# Reshaping a minibinder's interface with ribonuclease VapC

The binder covered a mostly helical surface of ribonuclease VapC from Betaproteobacteria. A patch of aliphatic and aromatic side chains lay beside a tyrosine-proline-histidine stretch, with a pair of aspartates and an arginine providing charged sites nearby.

Target sequence: MGLVVIDTNVVLDLFVFDDPAVAPLRAALVESRVAWIATEAMREELRRVLDYPHLARRLGATGADVVLADFDRHTRRVEPADKAPFTCRDPDDQRFIDLAVAHGAALLSKDAQVLALARRLVRVGVRVTRSWAPPTEEVGT

Starting binder, 71 residues: QESADYFERFIRLIEGDPTLRDLRNVRAKLRQFIREAEARGDQESVDYYREFLMYAKSLATIEQLLRRLRQ

A model of the two together, with the target as the first chain:
């Protein structure tokens, strides 16, 4: 079972916007085919984002609590990672990169600055994609 | 209705300025708006512009951004 780190915008696609592109990710999480790791700082970022005016209005009085409960139900909470040797030009995304590198986790992100690091990240075992797909079956030697 | 005013004003800004057909320039403009709103203590504007920036960072095209803002 592989590990995945999911940036906040993809979390919103999963629990708020119900974007069809995340259906394979949702299935993998429900079927425990992938384990989602997150830190308390990532949870706090989600909480702050859910208070943004349009999202708050869309979610209504109790909707943010439901999203946070879904987050808590599906994540394995872990300690923050040390800074990776890769620096994202968008500092809001650095903690996601750091965690993915520390655990060798797949990183789901739609941010262009994170995707710009994809070739370097794959060299340390971190595959970065906009959407989750099942891994191609490896042929052993 | 105040949220509708922020959305419509921002949509008109994008549609009226050819340089804002590039999401990099949209994100830069939003960061400028956030700094200015923070400097004047206008937390309401900060909250709207931070949300707009979040969408602009996560979408691939201006057309997708405009659709999100109109919803």
């Amino acid at each position: 079972m592989g590990l995945v780190v999911i940036d906040t915008n993809v979390v919103l696609d999963l629990f708020v916007f119900d974007d069809p592109a995340v259906a394979p990710l949702r299935a993998a999480l429900v079927e425990s085919r992938v384990a989602w790791i997150a830190t308390e700082a990532m949870r706090e970022e989600l909480r702050r984002v859910l208070d943004y005016p349009h999202l708050a209005r869309r979610l209504g009085a109790t909707g943010a609590d439901v999203v946070l409960a879904d987050f808590d139900r599906h994540t394995r909470r872990v300690e923050p990672a040390d800074k990776a040797p890769f620096t994202c030009r968008d500092p809001d995304d650095q903690r996601f990169i750091d965690l993915a590198v520390a655990h060798g986790a797949a990183l789901l992100s739609k941010d262009a600055q994170v995707l710009a690091l994809a070739r370097r990240l794959v060299r340390v075992g971190v595959r970065v994609t906009r959407s989750w797909a099942p891994p191609t079956e490896e042929v052993g030697t | 209705q105040e949220s509708a005013d922020y959305f419509e004003r921002f949509i008109r800004l994008i549609e009226g300025d050819p340089t804002l057909r590039d999401l990099r320039n949209v994100r830069a403009k939003l960061r400028q708006f956030i700094r200015e709103a923070e400097a004047r203590g206008d937390q309401e504007s900060v909250d709207y512009y931070r949300e707009f920036l979040m969408y602009a960072k996560s979408l691939a095209t201006i057309e997708q951004l405009l659709r999100r803002l109109r919803q």

All structures and outcomes here came from computational prediction, and none was measured in an assay.

The starting design, our first baseline, engaged the target mainly through helix 3. Its D47, Y48, R50, E51 and Y55 met the target's stretch from Y52 to L55, while its M54 lay against target L12, V49 and Y52. Binder K57 formed salt bridges with target D90 and D92, and binder S58 rested on target N9. From the other helices, S3, F7 and R68 reached target R57, H54 and F17, respectively.

## Y55L+S58Y

When Y55L+S58Y was introduced, the predicted complex was far weaker. Binder Y55 had hydrogen-bonded to target H54, and S58 had sat against target N9. The mutant could not be placed reliably, so losing that bond could not be separated from adding bulk at 58.

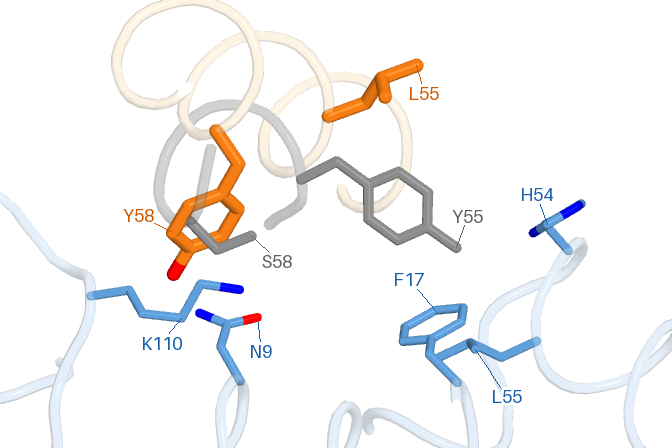
Y55L+S58Y on the earlier pose, with old side chains gray, new ones orange, and target N9, F17, H54, L55 and K110 blue. Here and below, any dashes link polar atoms that lie close in one sampled model; the text follows the consensus of the predictions, so the two can differ.

## S58Q

Predicted affinity for S58Q was severely compromised. No dependable binding geometry emerged, but glutamine is much longer than serine and may not have fitted beside target N9.

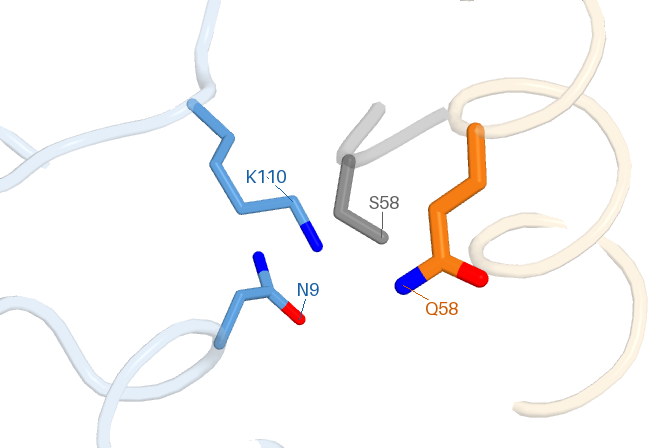
S58Q on the earlier pose, with target N9 and K110.

## D47Q

With D47Q, we saw tighter predicted binding. The aspartate in helix 3 had touched only target P53, whereas glutamine also reached target Y52. A longer, neutral side chain probably lay more comfortably against those rings. This mutant became the baseline.

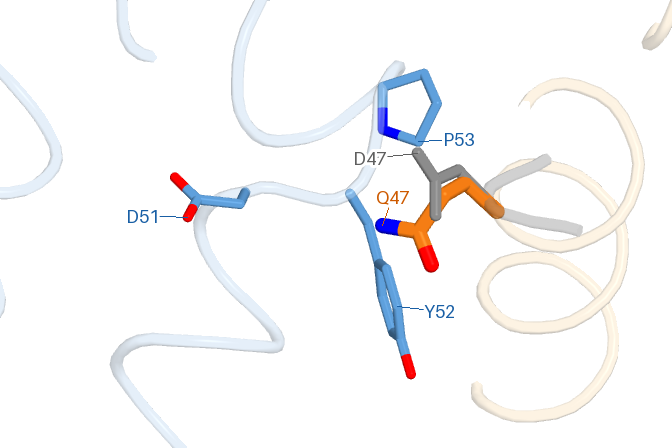
D47Q with target D51, Y52 and P53.

## M54L

M54L, within the binding helix, disfavored binding in the model. Leucine kept target V49 and Y52 but exchanged L12 for N9, where it also made a backbone hydrogen bond. Binder S58 lost target N9, and binder K57 switched from target D92 to D93. Binder R27 gained a salt bridge to target D90, while binder R24 approached the like-charged target R89. Branched leucine apparently could not reproduce methionine's flexible reach, and M54 stayed.

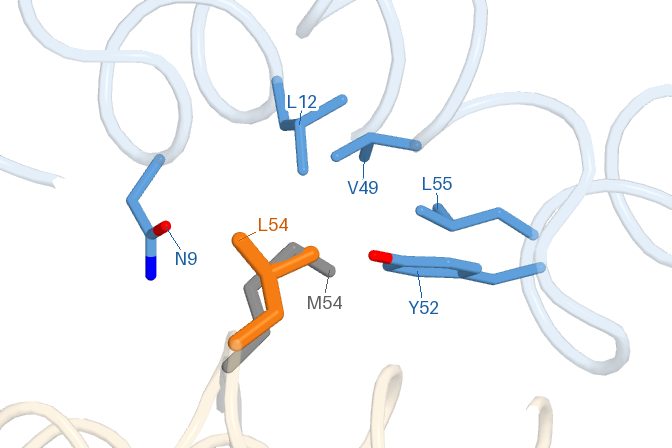
M54L with target N9, L12, V49, Y52 and L55.

## S58Q on the D47Q background

S58Q gave a binder predicted to be far poorer than the new baseline. Once again, replacing the serine beside target N9 left no credible complex, so D47Q had not made the change tolerable.

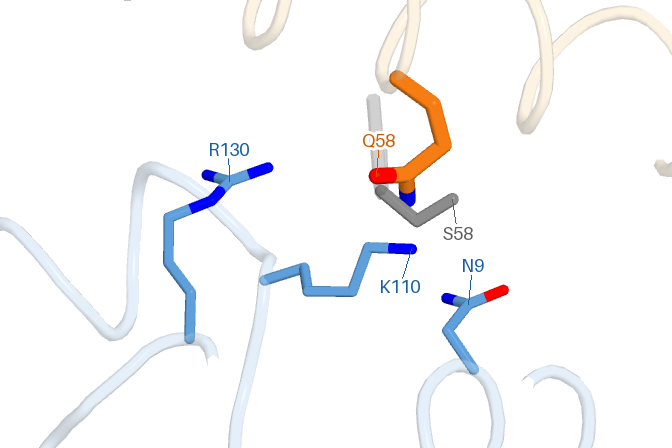
S58Q on the earlier pose, with target N9, K110 and R130.

## F7E+L69I

When F7E+L69I was introduced, the modelled complex was tighter. In helix 1, F7 had simply leaned on target H54. Glutamate kept that contact, hydrogen-bonded to the histidine and formed a salt bridge with target R57. In helix 4, L69 had made no consistent contact, and isoleucine only grazed target H54. Binder E51 also gained packing against target L55, and binder R68 a backbone hydrogen bond with target H54.

An acid facing histidine and arginine offered a plausible explanation, although neither change was tested alone. Both joined D47Q in the baseline.

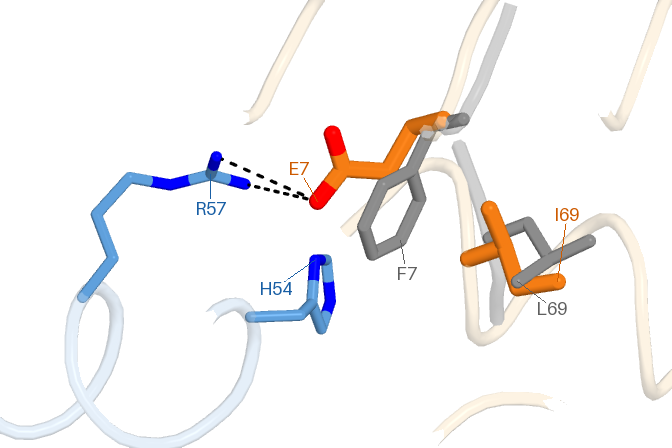
F7E+L69I with target H54 and R57.

## Y48E

Computed affinity for Y48E fell sharply. The tyrosine in helix 3 had rested on target P53, which glutamate scarcely reached. Binder E7 and R68 lost their hydrogen bonds to target H54, and E51 its packing against target L55. Aromatic rings pair well with proline, and this pairing may have steadied the neighboring contacts.

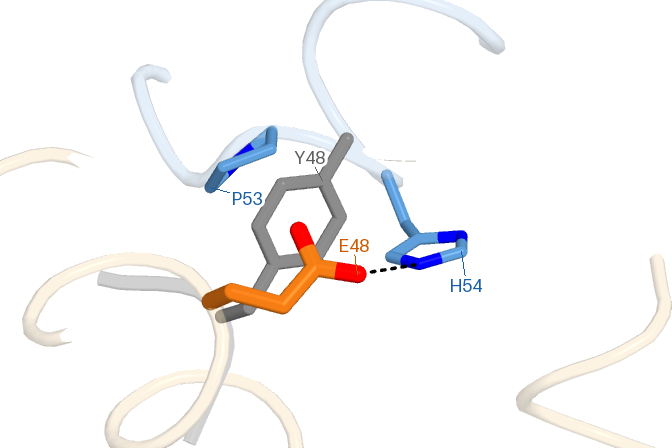
Y48E with target P53 and H54.

## E51L+Y55F

With E51L+Y55F, we saw much looser predicted binding. Binder E51 had lain against target Y52, H54 and L55, hydrogen-bonding to the backbone of the latter two; leucine retained only Y52. Binder Y55, which in this baseline rested on target F17, gave way to a phenylalanine that merely brushed target N9, L12 and L55. Binder M54 also lost target L12 and Y52, and R68 its bond to target H54. Both changes removed polar groups, and either could have contributed.

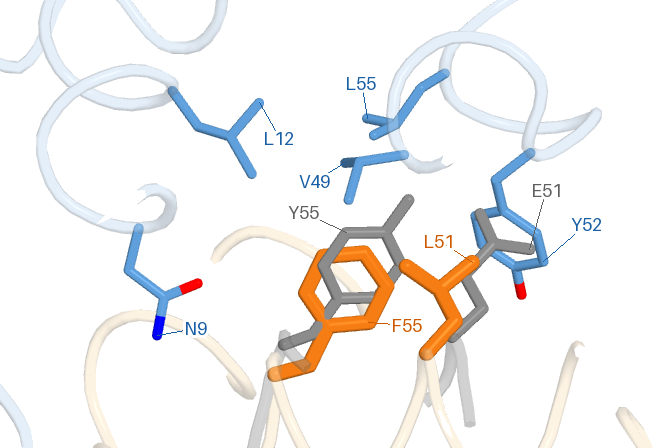
E51L+Y55F, with the old binder laid onto the new pose beside target N9, L12, V49, Y52 and L55.

## D22T+M54L

D22T+M54L was predicted to disfavor binding strongly. Binder D22 sat in a loop without lasting target contact, whereas M54 had occupied the hydrophobic patch. The earlier M54L result made leucine the natural suspect, but there was no trustworthy pose to inspect, and a loop effect remained possible.

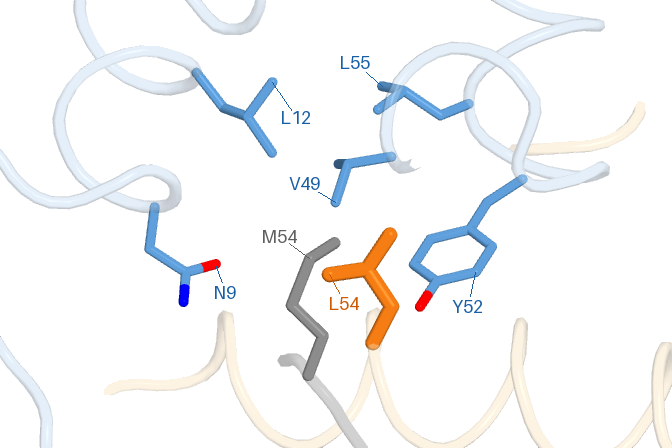
M54L on the earlier pose, with target N9, L12, V49, Y52 and L55.

## E51L

E51L alone was expected to bind far more poorly than the baseline. The mutant found no convincing position on the target. Leucine's side chain cannot hydrogen-bond to the backbone of target H54 and L55, which suggested that the glutamate had anchored helix 3 there.

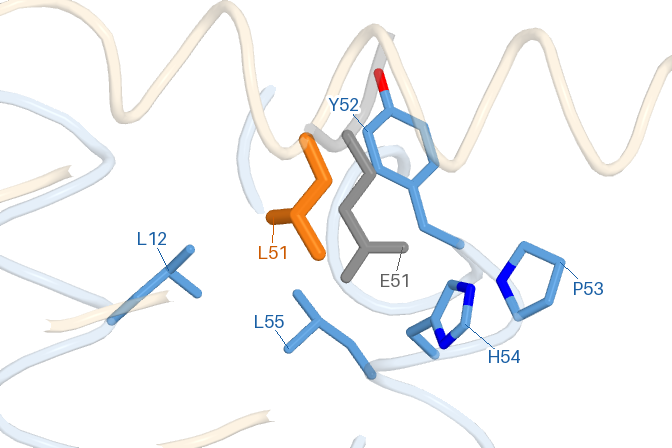
E51L with target L12, Y52, P53, H54 and L55.

## S58A

When S58A was introduced, the predicted complex was far weaker. In this baseline, binder S58 touched target N9 and K110 and hydrogen-bonded to N9; with alanine, the binder's placement became uncertain. Since both a smaller residue and a larger polar one had fared badly, the site seemed to need a compact side chain with a hydroxyl.

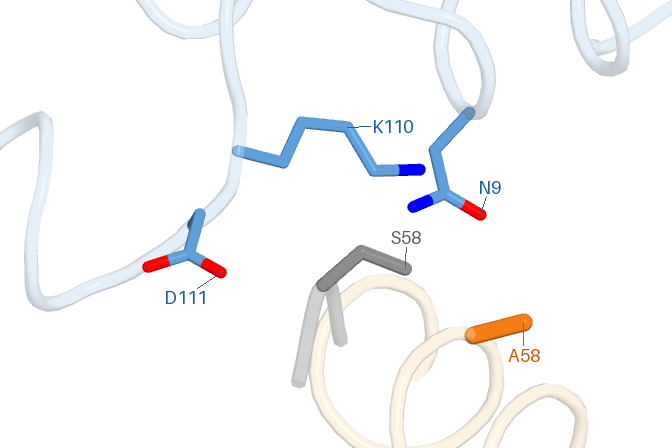
S58A on the earlier pose, with target N9, K110 and D111.

## A4E+Y48E

Modelled affinity for A4E+Y48E was greatly reduced. Position 4 in helix 1 made no persistent target contact as either residue. Binder E48 hardly met target P53, and the same neighboring contacts disappeared as with Y48E alone. A4E evidently offered no rescue.

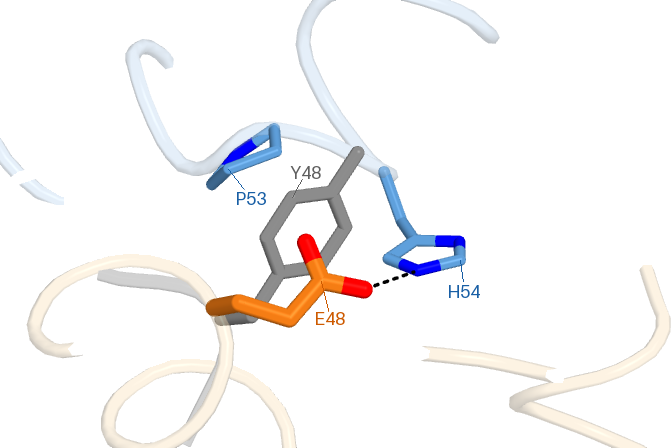
Y48E beside target P53 and H54.

## E51L+S58A

With E51L+S58A, we saw far looser binding in the prediction. The pair removed side-chain groups that had bonded to the target's H54 and L55 backbone and to its N9. As with each change separately, no reliable pose remained.

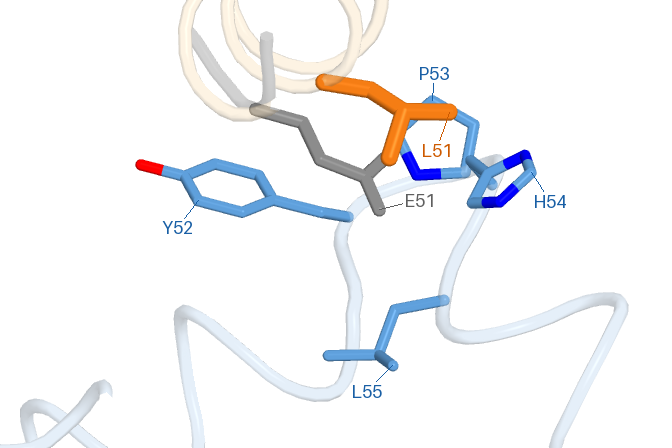
E51L on the earlier pose, with target Y52, P53, H54 and L55.

## Y55F

Y55F on its own strongly disfavored predicted binding. Phenylalanine kept target F17 and added target L12 and L55. Meanwhile, binder E7 lost its packing against target H54, and binder E51 traded packing against target L55 for P53. These modest rearrangements did not explain so large a drop, although the hydroxyl appeared to matter.

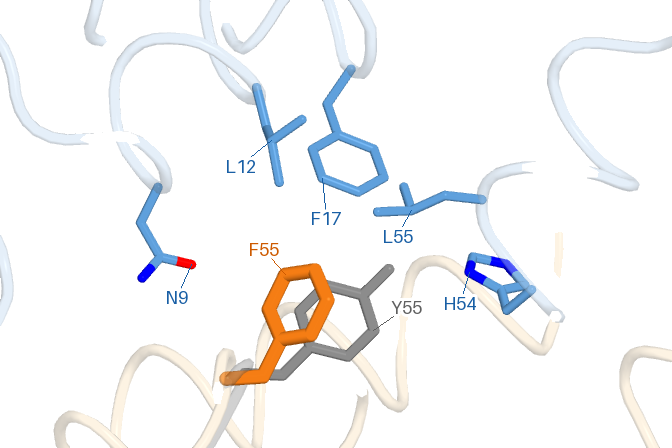
Y55F with target N9, L12, F17, H54 and L55.

## M54L on the F7E+D47Q+L69I background

M54L gave a binder predicted to be far poorer than this baseline. Leucine again left target L12 for N9, making the backbone hydrogen bond and keeping V49, but now also lost target Y52. The binder shifted, and its E7 lost the hydrogen bond to target H54. M54L could thus cause a large loss without D22T, perhaps by unseating the helix.

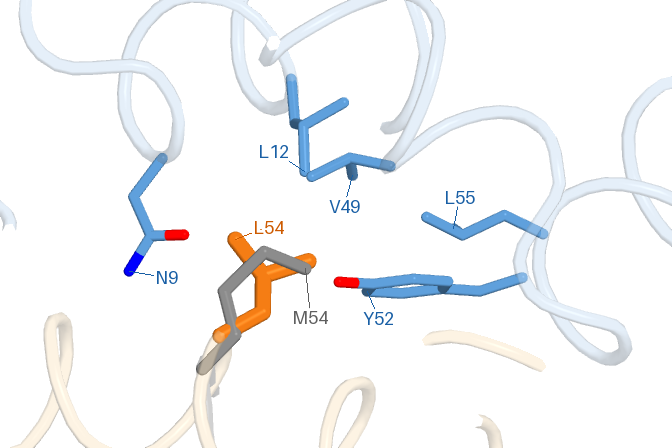
M54L beside target N9, L12, V49, Y52 and L55.

## Y55F+S58A

When Y55F+S58A was introduced, the computed complex was much weaker. The binder residues facing target F17 and N9 each lost a hydroxyl, and no dependable arrangement was found. This agreed with the cost of either change alone.

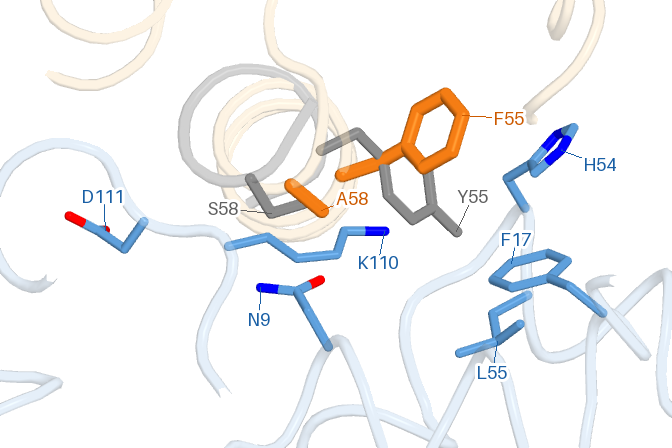
Y55F+S58A on the earlier pose, with target N9, F17, H54, L55, K110 and D111.

## F7E+D47Q+L69I and the target's preferences

The best design carried F7E+D47Q+L69I. It had a confidently modelled interface and was predicted to bind far better than the start.

Final binder: QESADYEERFIRLIEGDPTLRDLRNVRAKLRQFIREAEARGDQESVQYYREFLMYAKSLATIEQLLRRIRQ

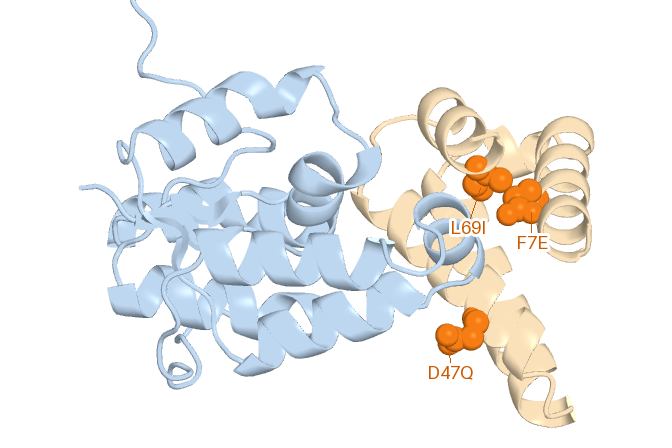
The whole final complex, with the target pale blue, the binder pale orange, and F7E, D47Q and L69I as orange spheres.

The predictions favored an interface carried by binder helix 3. Around the target's Y52 to L55 stretch, they preferred neutral glutamine at 47, an aromatic ring at 48 and a backbone-binding glutamate at 51. The hydrophobic patch suited flexible methionine at 54 and tyrosine, hydroxyl included, at 55, while target N9 suited a small polar serine at 58. Glutamate at binder position 7 complemented target H54 and R57, although its benefit was seen only together with L69I. Binder S3, R50, K57 and R68 also made contacts but were never varied.

The changes to avoid, by these predictions, were an acid at 47 or 48, leucine at 51 or 54, removal of the hydroxyl at 55 or 58, and added bulk at 58.